The target, an anti-sigma factor antagonist from Nitrospinota: MASQGIEIAKANNNGIVSLSLKGYMDMNSSPDVREVLTQHFGGGTKAIIVDLSEVPYIDSSGIATLVEGLQWSHSSEKKFRLVGLTPTVKDIFEIARLLQVFEVFGTLEEATQGV

The starting binder, a nanobody: QVQLQESGGGLVQAGGSLRLSCAASGSIEGIIMMGWYRQAPGKEREFVAAILKRGTTVYRDSVKGRFTISRDNAKNTVYLQMNSLKPEDTAVYYCAAMQMIGGVAIDYWGQGTQVTVSS

Folding the sequences together gives this model.
Amino acid sequence: MASQGIEIAKANNNGIVSLSLKGYMDMNSSPDVREVLTQHFGGGTKAIIVDLSEVPYIDSSGIATLVEGLQWSHSSEKKFRLVGLTPTVKDIFEIARLLQVFEVFGTLEEATQGV
Amino acid sequence: QVQLQESGGGLVQAGGSLRLSCAASGSIEGIIMMGWYRQAPGKEREFVAAILKRGTTVYRDSVKGRFTISRDNAKNTVYLQMNSLKPEDTAVYYCAAMQMIGGVAIDYWGQGTQVTVSS
Repeated sequence: MASQGIEIAKANNNGIVSLSLKGYMDMNSSPDVREVLTQHFGGGTKAIIVDLSEVPYIDSSGIATLVEGLQWSHSSEKKFRLVGLTPTVKDIFEIARLLQVFEVFGTLEEATQGV
Repeated sequence: QVQLQESGGGLVQAGGSLRLSCAASGSIEGIIMMGWYRQAPGKEREFVAAILKRGTTVYRDSVKGRFTISRDNAKNTVYLQMNSLKPEDTAVYYCAAMQMIGGVAIDYWGQGTQVTVSS
């Protein structure tokens, strides 16, 4: 069935895990994203970078998943960074006062600095 | 507590139009966006359209250009104007609101209104 909510591509470069998301981050897709995130808070992971540049919409479940990821990074002393907020998602983050909560970058290269 | 009341659903022939309304009441402070989801029989509930507090609108690709979301702030009501309706638009349409309280996003849902598009 091609009715998937989100595509998740992952890469690992020396403990820097990047997750590239394509599609809506909502109630249908957020459980899949959460599951992938939880797989990377153990072991030798140093940082998790979530690329949101192809995510046109996020709802409360998507926000909660990202907040949970940040919370896990705190307890595991790993970095958790966001890349490429689309205009709508950025507006949602601004209204919800979330831009000050996350480390947000324009490019993946910028988000890997200092890791 | 936020309560959402939908209205405007019904039966319409393909190519026709309907306008859905959703009135919000209760503790509406902190609502940052309102919108519409739909669920066809045997399918997952899917995003249709939303309007953000600042007026930004977002649409699912399959309805873009046919549906228009708008808001009347004086009545705390959002509308979904559905034009050029297709049988594929047949679903229960749910109004939704996202409220931010203390950094936590809380969703509210209406009871749903049936839209049926006959060929």

The target site includes loop residues Y24, M27, N28, Y57 and D59, a helical stretch from S60 to A64, and another helix carrying T88, D91, I92 and I95. Numbering runs sequentially along each chain, not by an antibody scheme. All structures and outcomes here are computed rather than measured, and real binding may differ. Each variant makes replacements in the working design, the best binder so far.

Binder L52 touches target D91, I92 and I95, while binder M98, M100 and A105 cover target D59, S60, I63 and A96. Does combining L52H, M98Y, M100V and A105Y help or hurt?

Result: It hurts badly in the prediction, leaving no reliable binding arrangement. Two new tyrosines may crowd target S60, but no single replacement can be blamed.

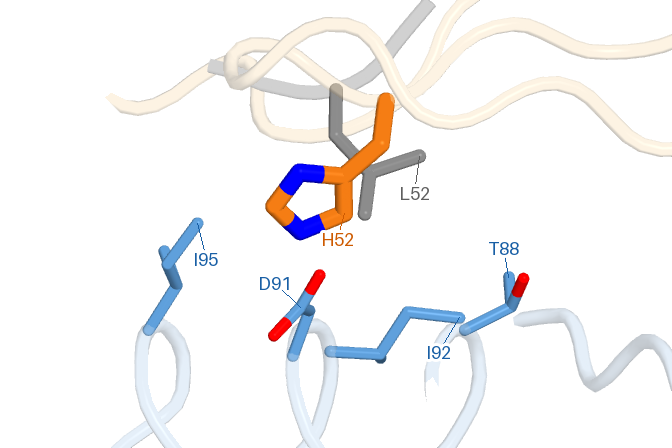
Binder L52H, with the old side chain gray, the new one orange, and target T88, D91, I92 and I95 blue. Dashes in these pictures mark polar contacts in a single prediction; a bond that most other predictions lack is treated as absent in the text.

Binder R54 forms salt bridges with target D91 and E94, and binder T56 hydrogen-bonds to that same aspartate. Binder M98 and D107 both meet target S60. Say whether R54S, T56R, M98E and D107N together raise binding.

Result: They are predicted to, and this becomes the working design. Target D91 now takes a salt bridge from binder R56 and a hydrogen bond from S54. Binder E98 hydrogen-bonds to the side chain and backbone of target S60, perhaps outweighing repulsion from neighboring D59. The credit is shared.

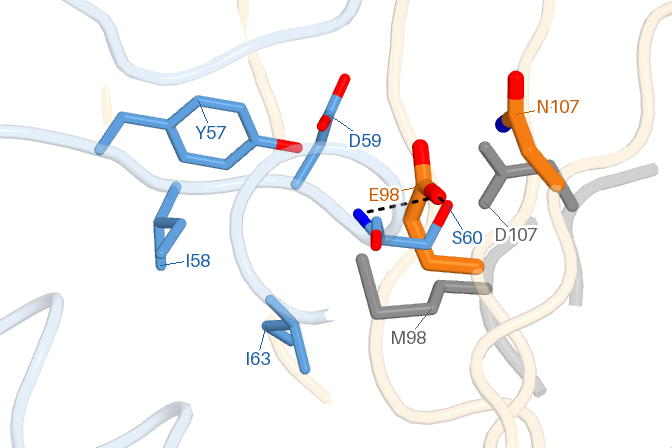
M98E and D107N beside target D59, S60 and I63.

Binder E29, in CDR1, has no lasting target contact. Where does the E29F variant land relative to the working design?

Result: On par, as modelled, so it is not kept. Phenylalanine does not engage the target either, which probably explains the tie.

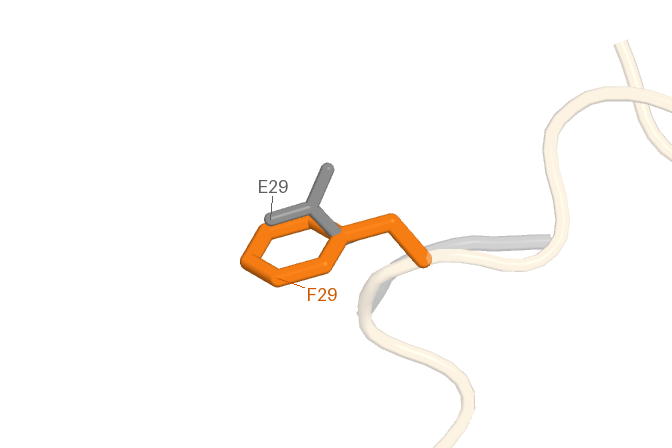
E29F, with no target residue near enough to draw.

Binder V58, in CDR2, rests against target Y57 and T88. Does V58L affect binding?

Result: It seems to: predicted binding weakens sharply. Leucine keeps target Y57 but loses T88, and binder S54 loses its bond to target D91. The longer side chain may displace CDR2.

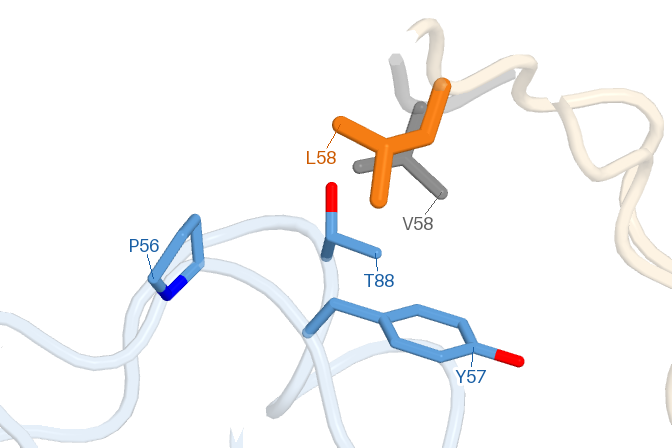
V58L beside target P56, Y57 and T88.

Binder I28 has no stable contact, M33 touches target Y57, D59 and I92, and binder S54 and E98 bond to target D91 and S60, respectively. Does combining I28T, M33K, S54R and E98M help or hurt?

Result: It is expected to hurt. Binder K33 hydrogen-bonds to target Y57 and I58, and binder R54 regains its salt bridges, but M98 cannot keep glutamate's bonds to target S60. That loss, or burying a lysine, may be the cost.

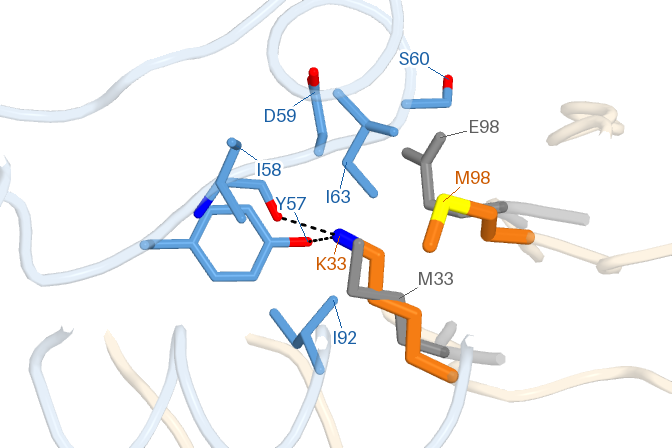
M33K and E98M near target Y57, I58, D59 and S60.

Binder I32 touches target I95 and A96, binder S54 and R56 hold target D91, and binder N107 grazes target S60. Say whether I32Y, S54I, R56N and N107D together raise binding.

Result: They don't; predicted binding falls steeply, and no trustworthy complex emerges. Replacing both polar partners of target D91 is one possible cause.

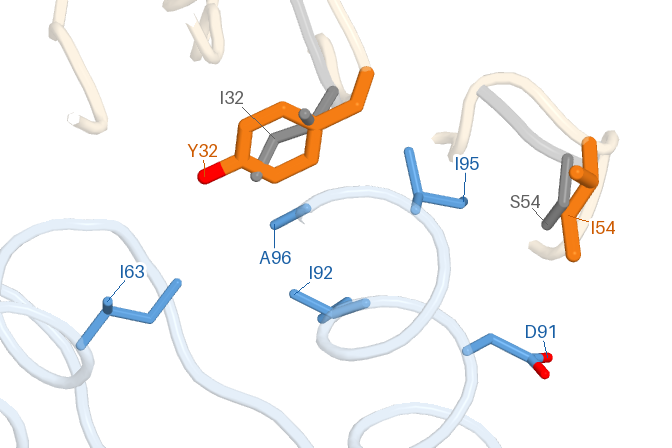
I32Y and S54I near target D91, I95 and A96.

Binder I32 lies against target I95 and A96. Where does I32Y alone land relative to the working design?

Result: About level in the prediction, and it is not kept. Tyrosine touches target I92 and I95, apparently an even trade of nonpolar contacts. By itself it is unlikely to explain the previous drop.

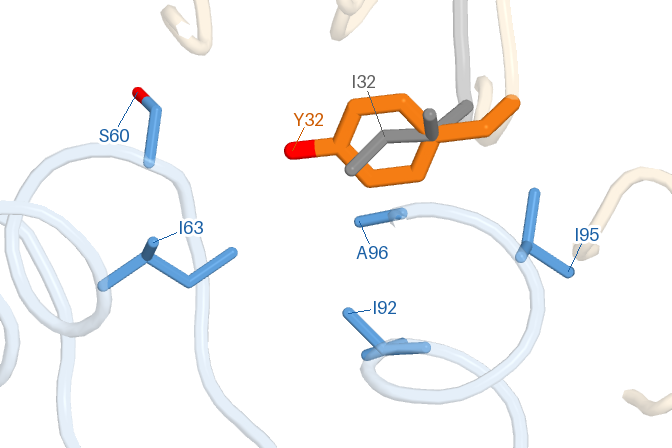
I32Y beside target I92, I95 and A96.

Binder V58 contacts target Y57 and T88. Tell me whether V58I, which adds one carbon, affects binding.

Result: It seems to: modelled binding weakens. Isoleucine retains both contacts, though binder L52 loses target I95. Its valine-like branching may make the extra bulk less costly than leucine's.

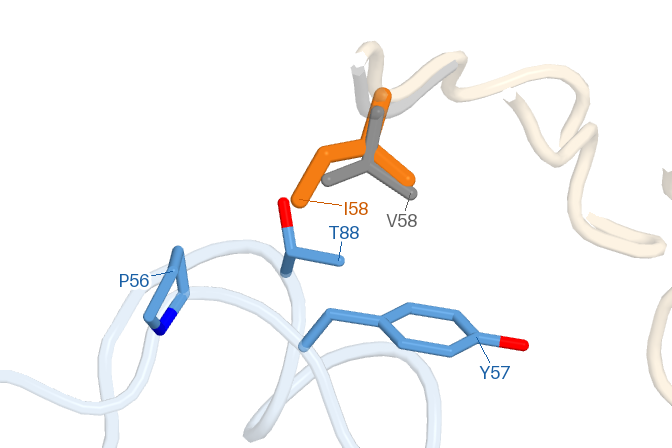
V58I beside target P56, Y57 and T88.

Binder L52 leans on target D91, I92 and I95. Does L52V help or hurt?

Result: Neither, as computed, so leucine stays. Valine reaches only target I92, suggesting that the other contacts add little here.

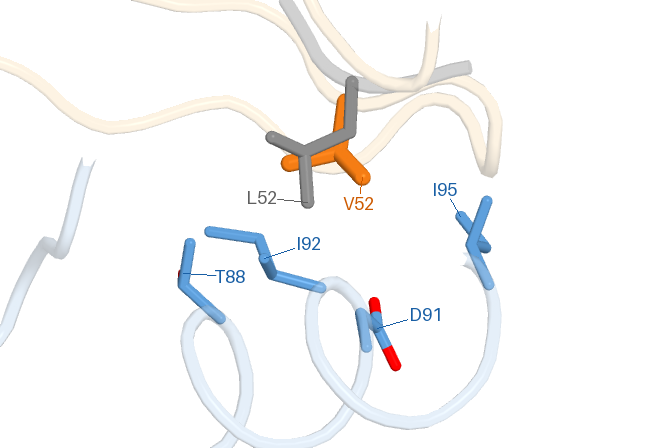
L52V near target D91, I92 and I95.

Binder V58 sits against target Y57 and T88. Say whether V58W raises binding.

Result: It doesn't; predicted binding drops greatly, and the binder cannot be placed reliably. Together with leucine and isoleucine, tryptophan points to a space with little room beyond valine.

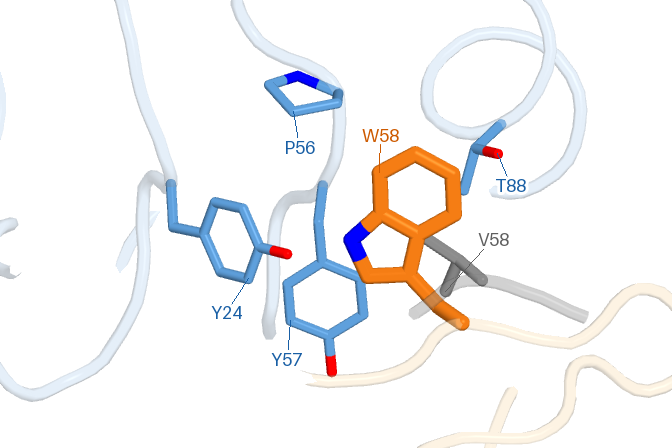
V58W near target Y24, Y57 and T88.

Binder M33, in CDR1, touches target Y57, D59 and I92. Where does the M33A variant land relative to the working design?

Result: Far above it in the prediction, and it becomes the working design. Alanine only brushes target Y57, but new hydrogen bonds join the binder I106 backbone to target S60 and binder N107 to the target S61 backbone. Removing bulk probably lets CDR3 settle against that helix.

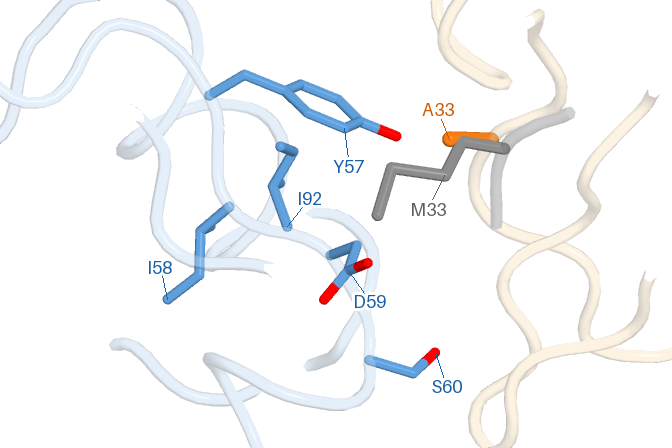
M33A near target Y57, D59, S60 and I92.

Binder K53 touches target I95, binder S54 bonds to target D91, and binder E98 and N107 bond to target S60 and S61, respectively. Does combining K53S, S54N, E98F and N107D affect binding?

Result: It seems to: computed binding weakens. Binder N54 still bonds to target D91, but binder S53 nearly loses contact, F98 offers packing without hydrogen bonds, and D107 puts negative charge near target D59. The disturbed polar network may be responsible.

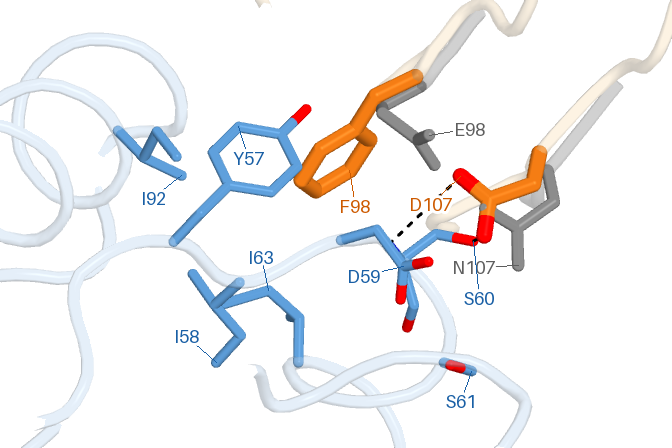
E98F and N107D near target D59, S60 and S61.

Binder A50 touches target Y57, binder R56 pairs with target D91, and binder E98 and N107 hold target S60 and S61. Does combining A50L, R56S, E98D and N107R help or hurt?

Result: It is predicted to hurt greatly. With no dependable structure, crowding at target Y57 and loss of the salt bridge are only plausible explanations.

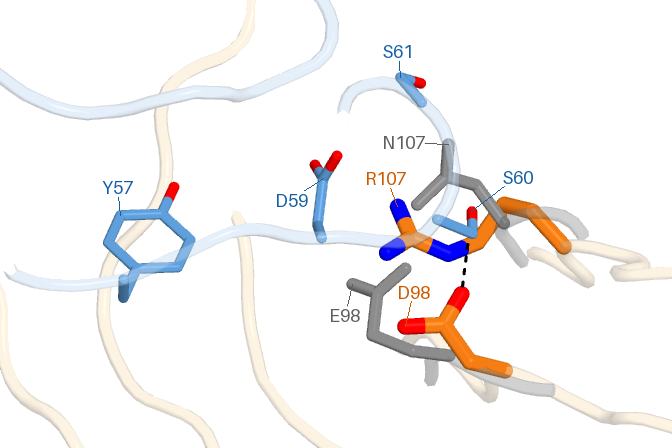
E98D and N107R near target D59, S60 and S61.

Binder N107 touches target S60 and hydrogen-bonds to target S61. Say whether N107D alone raises binding.

Result: It doesn't; it lowers predicted binding. Aspartate hydrogen-bonds to both serines but sits near target D59. Since the shape hardly changes, charge repulsion is the likely cost.

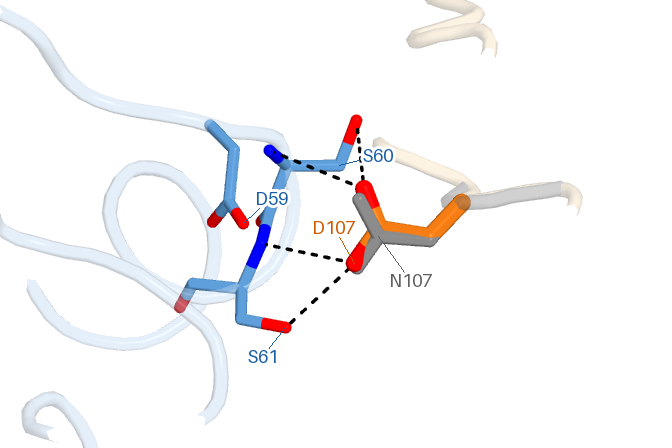
N107D beside target D59, S60 and S61.

Binder L52, K53 and R56 line the target helix from P87 to I95, and binder N107 holds target S61. Where does a variant with L52I, K53V, R56S and N107W land relative to the working design?

Result: Far below it, as modelled, with no credible binding geometry. Serine cannot form the salt bridge to target D91, and tryptophan may not fit by target S61, but neither effect is isolated.

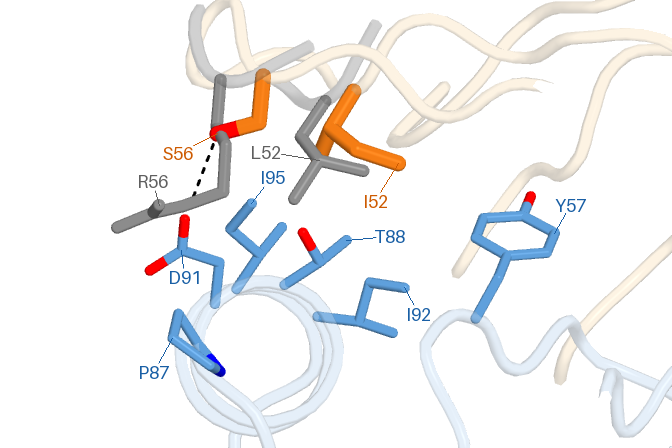
L52I and R56S near target T88, D91 and I92.

Binder A33 skims target Y57, binder R56 pairs with target D91, and binder E98 and N107 bond to target S60 and S61. Tell me whether A33M, R56T, E98M and N107D together affect binding.

Result: They seem to: expected binding weakens greatly. Binder M33 again touches target Y57 and I92, and binder T56 offers target D91 only a hydrogen bond. Binder M98 and D107 still meet target S60, but the bonds to target S61 vanish. These reversions probably undo the earlier gains.

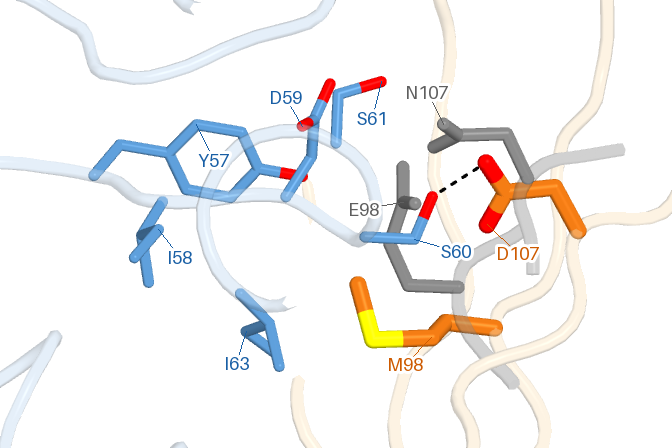
E98M and N107D near target D59, S60 and S61.

Binder L52 touches target D91 and I92, binder V58 touches target Y57 and T88, and binder A105 and N107 flank target S60. Does combining L52V, V58E, A105Q and N107D help or hurt?

Result: It hurts badly in the prediction, despite new hydrogen bonds from binder E58 to target T88 and binder Q105 to the target A64 backbone. The single replacements suggest that V58E and N107D are likelier causes than L52V.

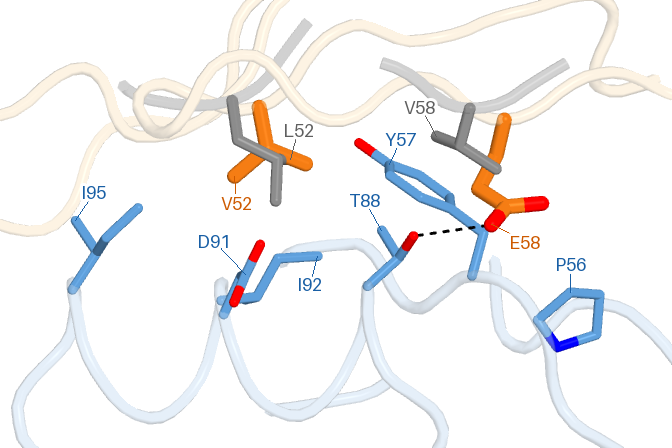
L52V and V58E near target Y57, T88 and I92.

The best design overall carries M33A, R54S, T56R, M98E and D107N, and is predicted to bind far better than the start: QVQLQESGGGLVQAGGSLRLSCAASGSIEGIIAMGWYRQAPGKEREFVAAILKSGRTVYRDSVKGRFTISRDNAKNTVYLQMNSLKPEDTAVYYCAAEQMIGGVAINYWGQGTQVTVSS

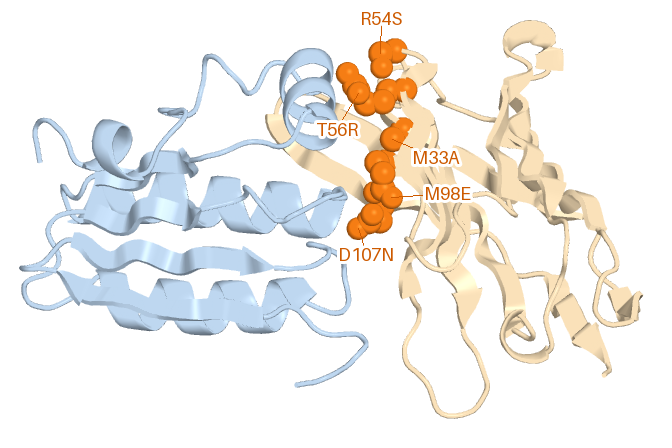
The final complex, with the target pale blue, the binder pale orange and side chains that differ from the start as orange spheres.

The predictions favor a binder that hydrogen-bonds to target S60 and S61, here through binder E98, N107 and the I106 backbone. A small side chain at binder position 33 gives the clearest single gain, apparently by making room for this network. At position 107, neutral asparagine is preferred to aspartate, although glutamate at 98 is accommodated near the same target D59.

They also favor binder R56 and S54 as partners for target D91, though these, like binder E98, are tested only in groups. Binder V58 suits the space by target Y57 and T88, while framework Y37, R45, F47 and W109 contact the target loops. Binder positions 29, 32 and 52 tolerate the single replacements tried. The predictions argue against anything larger than valine at 58, a long side chain at 33, or negative charge at 107.